User: The target is a NAC domain-containing protein from fabids: MTSIKGMESMPVGFRFRPTDEELVGHYLRLKVEGNDSQFHVIPEVNVCKWEPSDLPKFSVIKSDDQEWFFFSPRDYKSSNSNRTNRATKSGYWKVTGKDRKIKAKGTDDVIGTKKTLVFHRGRVRDGVRTNWVMHEYQSIVTLPRQVGGVHVNALNLVHT
The starting minibinder is: DLEKELNDFIQEKFPSFEPIKKLDISKKSEKIKEIIKEIIKYAKEGPKGVKGDVDEGFYLIKAIWNGDEKLLKEILEKAKKN

The two are predicted to dock like this:
């Protein structure tokens, strides 16, 4: 019960615009390592439990740029699924393009990966492409839950 | 001047936020300006190159924008402990 208070008075044009390296190397890494005490500004949501148009309402940082950021459980459906673990009630997220490696700034060290997905409404055979795009970021850093690790991906939702 | 120093500090410490250079504090009270000055001072005495997390940047900018003296004092006390 704090989301409205988080955005009640911010400068005009205020934006959270991380680079891929900042998102993976700093914010996601802190989350995965359990070192974040309060990541409520980037909310944690189960992305496939919601339609894309529902997700913006969870964001603390409102955006005029039609983009939003979340953390979402990693591999939530991987044990029960093969290639359809991205389904929602109305459609599915389909991976598009090649996975991209994210490197630490100024180095060749890979710190994570980025997938791009496009939401399609309908069944897989009959899906109609929408303008909802999701970038899914995965850190190469993992910790067991027994030592405080948090198993999430970072998401950048965009409506073009 | 303090406004320039503040906006440079935010850009360096919290580079993921925009528009950081546009925080205007010219009409804030002298008490609020003093607290901001102290926050910057203690934050600069900490480890070099360490970026703040998203919560820190969001609430610092919010507190400055709203002239929230109580929140600024809380931020200052956290900065003193680092």
């Amino acid at each position: 019960m704090t989301s409205i208070k988080g955005m009640e008075s911010m400068p005009v044009g205020f934006r959270f615009r991380p680079t891929d390296e900042e998102l993976v190397g700093h914010y996601l890494r802190l989350k995965v390592e359990g070192n974040d005490s309060q990541f409520h500004v980037i909310p944690e949501v189960n992305v496939c439990k919601w339609e894309p148009s529902d997700l913006p309402k969870f964001s603390v940082i409102k955006s005029d740029d039609q983009e939003w950021f979340f953390f979402s459980p990693r591999d939530y459906k991987s044990s029960n699924s093969n290639r359809t673990n991205r389904a929602t009630k109305s459609g599915y997220w389909k991976v598009t393009g090649k996975d991209r490696k994210i490197k630490a700034k100024g180095t060749d060290d890979v710190i994570g990966t980025k997938k791009t997905l496009v939401f399609h409404r309908g069944r897989v055979r009959d899906g109609v492409r929408t303008n909802w795009v999701m970038h899914e970021y995965q850190s190469i850093v993992t910790l067991p839950r027994q030592v405080g690790g948090v198993h999430v991906n970072a998401l950048n939702l965009v409506h073009t | 001047d303090l406004e320039k120093e503040l906006n440079d500090f935010i850009q360096e410490k919290f580079p993921s936020f925009e528009p950081i250079k546009k925080l205007d504090i010219s009409k804030k009270s002298e008490k609020i300006k003093e607290i901001i000055k102290e926050i910057i001072k203690y934050a600069k005495e900490g480890p070099k190159g360490v970026k703040g997390d998203v919560d820190e940047g969001f609430y610092l900018i919010k507190a400055i924008w709203n002239g929230d003296e109580k929140l600024l004092k809380e931020i200052l006390e956290k900065a003193k402990k680092n």
Where do they meet?

Advisor: The site spans the target's Ser9–Pro18 stretch, including a short strand, helical residues around Tyr27, and the Phe39–Ile42 loop. The binder pairs a strand with the target's and lays its third helix across hydrophobic side chains. All structures and binding changes here come from a prediction model, not from measurement.

User: What does V54T do?

Advisor: Binder Val54, at the start of the third helix, contacts target Phe16, Tyr27, Val41 and Ile42. Predicted affinity is lower with the mutation. Threonine loses Ile42, and its hydroxyl probably suits this greasy pocket poorly.

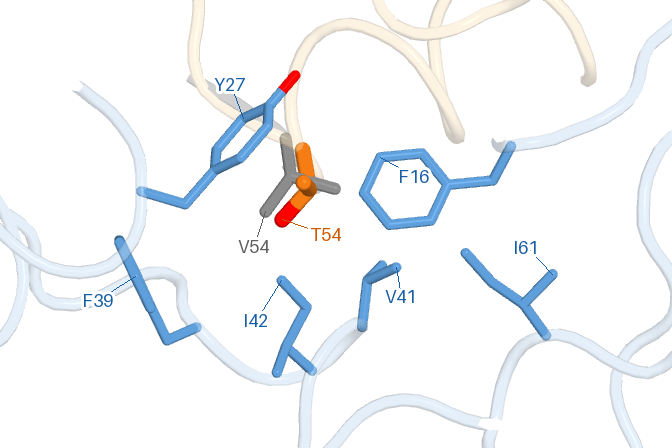
V54T near target Phe16, Tyr27 and Val41, with the old side chain gray, the new one orange and target residues blue. In every panel, a dashed line is a polar contact in that particular model; a bond that most other predictions lack is treated as absent in the text.

User: And F58I?

Advisor: Binder Phe58, a turn further along, nestles among target Met7, Met10, Phe14, Val41, Val60 and Ile61. This variant is predicted to bind far more weakly, with no reliable placement. Isoleucine may be too small to replace the ring.

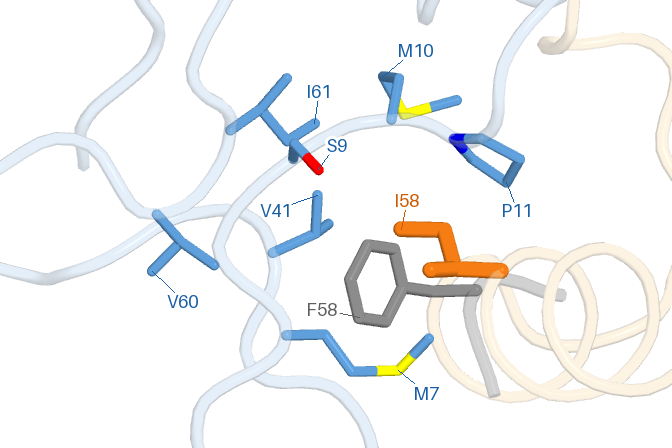
F58I among target Met10, Val41 and Ile61.

User: What about G52Q with Y59T?

Advisor: The backbone of binder loop residue Gly52 hydrogen-bonds to target His26, while binder Tyr59 rests on target Val41. The modelled interaction gets much weaker, and the arrangement is uncertain. Lost loop flexibility or lost aromatic packing could be responsible.

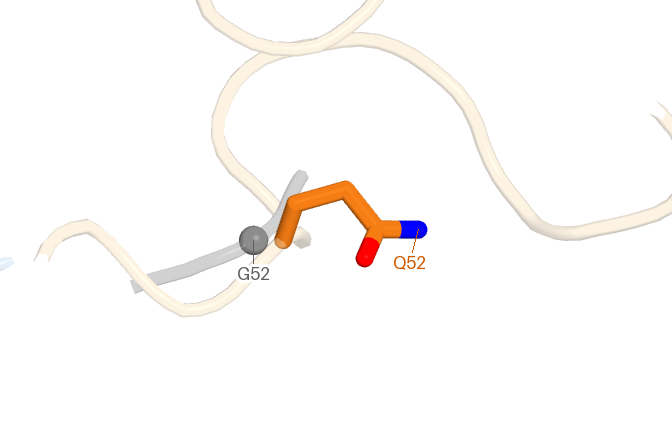
G52Q, with no target residue close enough to draw.

User: How does V54P fare?

Advisor: It replaces the binder valine lying against target Phe16, Tyr27, Val41 and Ile42. Predicted affinity is higher, making this the running best. Proline keeps those partners and adds target Phe39, while binder Asp55 gains a hydrogen bond to target His40. The compact ring likely both fits the pocket and steadies the helix's first turn.

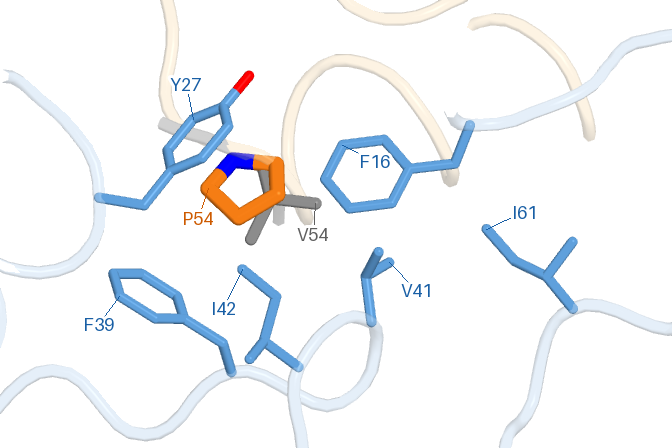
V54P beside target Phe16, Tyr27 and Phe39.

User: Now D55T?

Advisor: Binder Asp55 touches target Phe39 and hydrogen-bonds to the His40 side chain and the His40 and Val41 backbone. The modelled interaction gets weaker. Threonine keeps the backbone bonds but loses Phe39 and the side-chain bond, suggesting the carboxylate matters.

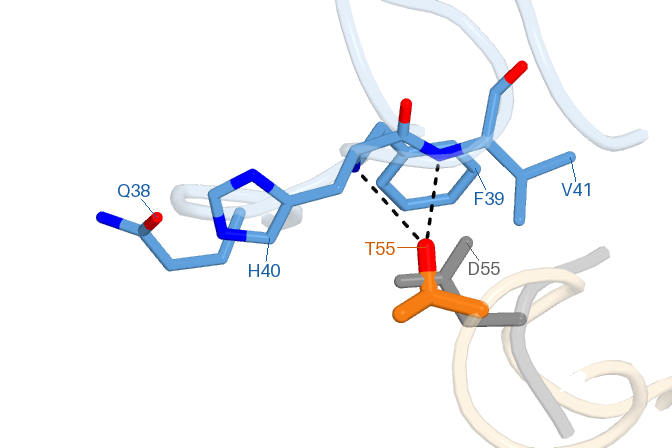
D55T against target Phe39, His40 and Val41.

User: What happens with E18V?

Advisor: Binder Glu18, in the strand, pairs with the backbone of target Arg15 and touches Arg17. The variant is predicted to bind more tightly and becomes the running best. The pairing persists, and binder Lys62 forms a salt bridge with target Glu8. Valine's preference for strands may stabilize the paired segment.

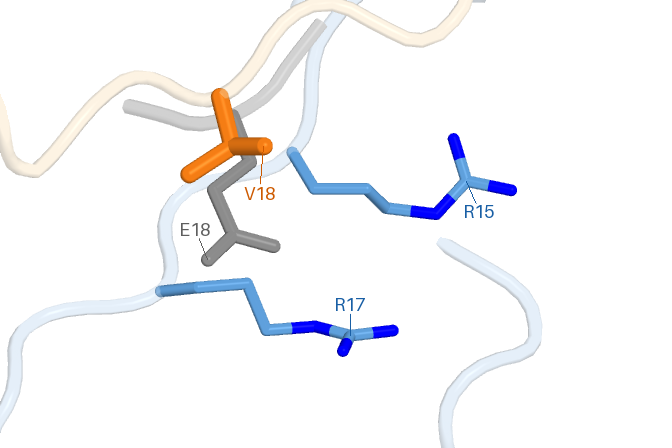
E18V alongside target Arg15 and Arg17.

User: And L23V?

Advisor: In the running best, binder loop residue Leu23 leans on target Phe14. Shortening it lowers predicted affinity. Valine still reaches Phe14, so the contacts don't explain the drop.

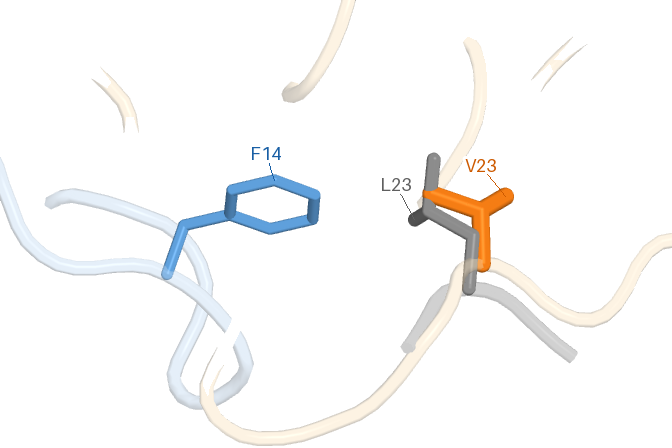
L23V next to target Phe14.

User: What about D55E?

Advisor: This lengthens the binder aspartate bonded to target His40 and Val41. Predicted affinity is far lower, and the model cannot settle on a complex. Since the charge is unchanged and threonine also falls short, both reach and chemistry seem important.

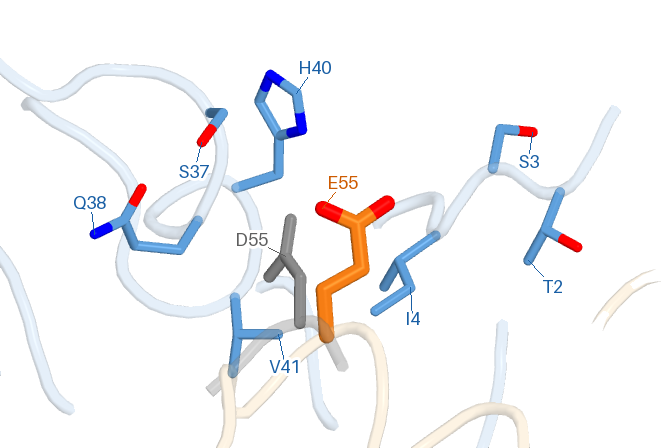
D55E near target His40 and Val41.

User: How about I10N with S16T?

Advisor: Binder Ile10, in the first helix, grazes target Phe14. Binder Ser16 sits against target Phe16 and Pro18, pairs with Arg17's backbone, and hydrogen-bonds to Glu22 and Tyr27. The pair is predicted to bind much more weakly, with no dependable geometry. Threonine might crowd that niche, or asparagine might destabilize the binder's fold.

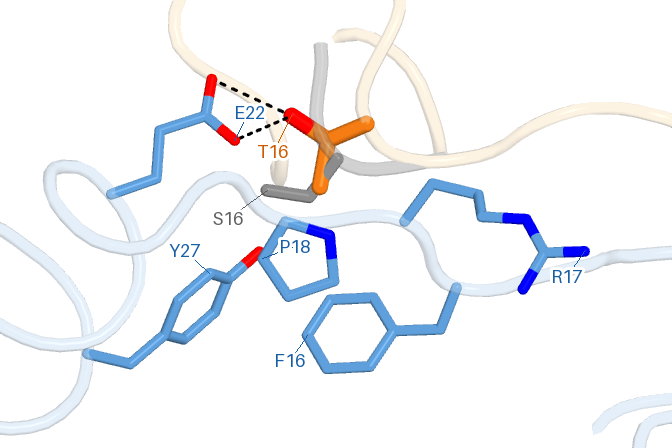
S16T amid target Phe16, Glu22 and Tyr27.

User: And I20Y with K51Q?

Advisor: Both lie in binder loops. Ile20 bonds to target Gly13's backbone and touches Arg15, while Lys51 contacts target His26. Together, the mutations weaken the modelled interaction. Those contacts survive and tyrosine adds a hydrogen bond to Arg15, so the cause is unclear.

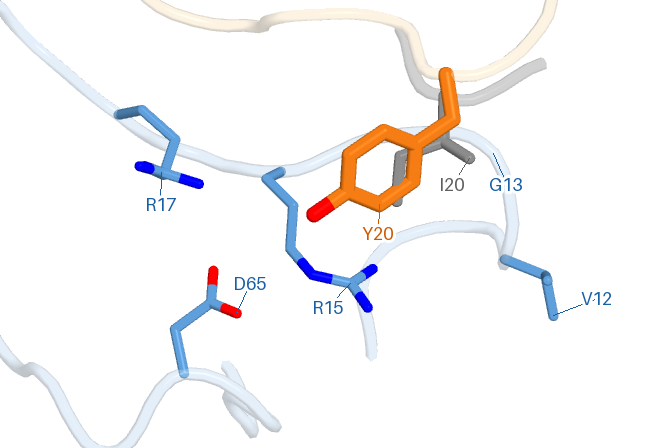
I20Y near target Gly13 and Arg15.

User: What do V50I and W65Q do together?

Advisor: Binder Val50, in a loop, has no lasting target contact. Binder Trp65, in the third helix, covers target Pro11, Gly13 and Phe14. Predicted affinity rises, and both mutations join the running best. Ile50 also lacks steady contacts, while Gln65 touches target Pro11 and Val12 and hydrogen-bonds to Val12's backbone. Binder Lys62 gains a bond to target Ser9's backbone. Satisfying these polar groups may help, though neither mutation can be credited alone.

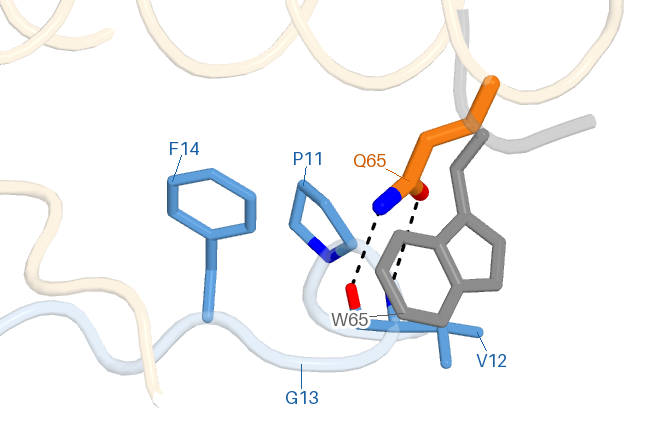
W65Q beside target Pro11, Val12 and Phe14.

User: What about L23M?

Advisor: Binder Leu23 still rests on target Phe14. Predicted affinity is essentially unchanged, so leucine stays. Methionine keeps the contact and, unlike valine, may be long enough to substitute well.

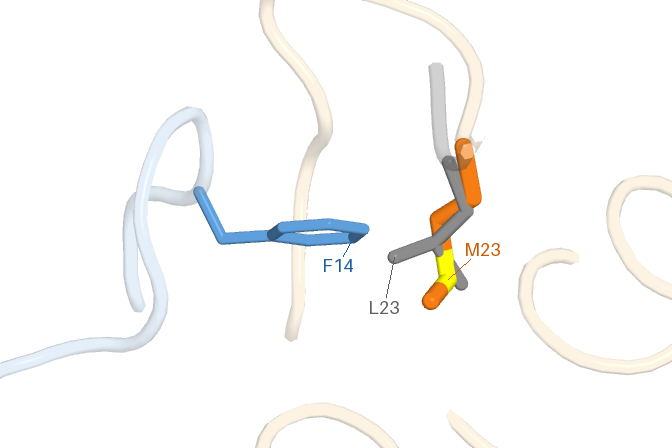
L23M next to target Phe14.

User: And P54E with I61V?

Advisor: Binder Pro54 occupies the pocket around target Phe16 and Tyr27, and binder Ile61 meets target Pro11 and Phe14. The modelled interaction becomes far weaker, leaving the docking in doubt. Burying a charge is a plausible cause, but the smaller valine could contribute.

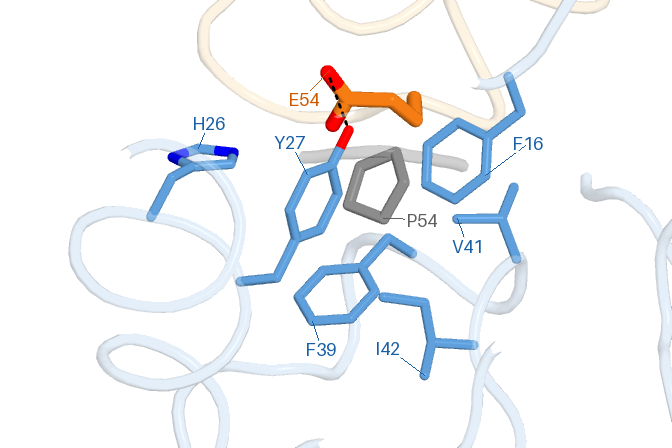
P54E facing target Phe16, Tyr27 and Ile42.

User: How does P54L compare?

Advisor: Binder Pro54 touches target Phe16, Tyr27, Phe39, Val41 and Ile42. With leucine, predicted affinity falls sharply. The Phe39 contact disappears, and binder Asp55 loses its bond to target Val41's backbone. Leucine's bulk probably displaces the helix, so hydrophobicity alone seems insufficient.

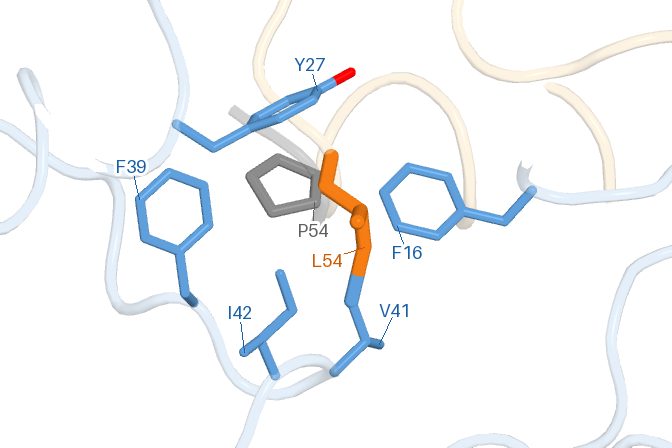
P54L among target Phe16, Tyr27 and Val41.

User: What about L23E with Y59M?

Advisor: Binder Leu23 contacts target Phe14, while binder Tyr59 now only brushes target Ile4 and His40. This variant is predicted to bind far more weakly, without a trustworthy structure. A charge beside Phe14 may be costly, though losing the tyrosine could matter too.

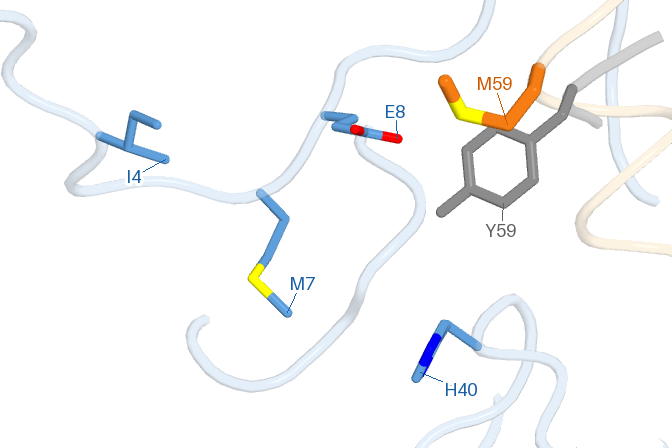
Y59M near target Ile4 and His40.

User: And Q65M?

Advisor: Binder Gln65 touches target Pro11 and hydrogen-bonds to Val12's backbone. Methionine makes the modelled interaction weaker. It keeps only Pro11, and binder Lys62 loses its bond to target Ser9. This suggests glutamine's amide is useful here.

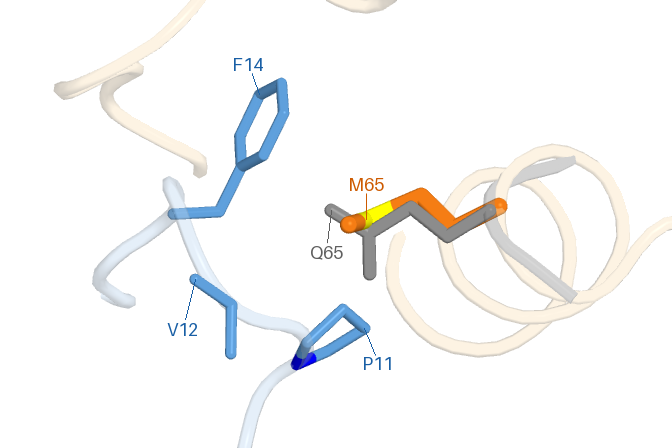
Q65M beside target Pro11 and Val12.

User: Which design comes out best, and what does this target want?

Advisor: The best carries E18V, V50I, V54P and W65Q: DLEKELNDFIQEKFPSFVPIKKLDISKKSEKIKEIIKEIIKYAKEGPKGIKGDPDEGFYLIKAIQNGDEKLLKEILEKAKKN

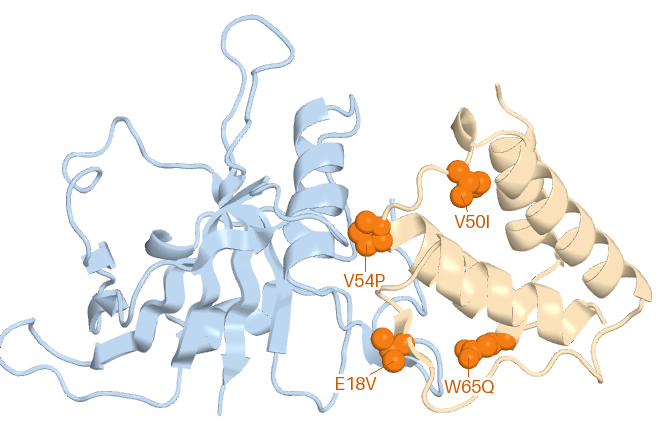
The final complex, with the target pale blue, the binder pale orange and side chains changed from the start as orange spheres.

Its predicted affinity is far higher than the starting design's, and its interface is confidently modelled.

Along the binder's third helix, the predictions favor compact proline at 54, against target Phe16 and Tyr27, and aspartate at 55, bonding to target His40 and Val41. They favor phenylalanine at 58, near target Pro11 and Val41, and glutamine over methionine at 65, reaching target Val12's backbone.

Elsewhere on the binder, they favor strand-friendly valine at 18, paired with target Arg15, and leucine or methionine at 23, against target Phe14. Binder Ser16, Gly52 and Ile61 also hold the modelled interface, although their roles are less certain because each changes only in a double mutation.

The predictions disfavor polar or bulky residues at binder position 54, threonine or glutamate at 55, and smaller branched side chains at 23 and 58.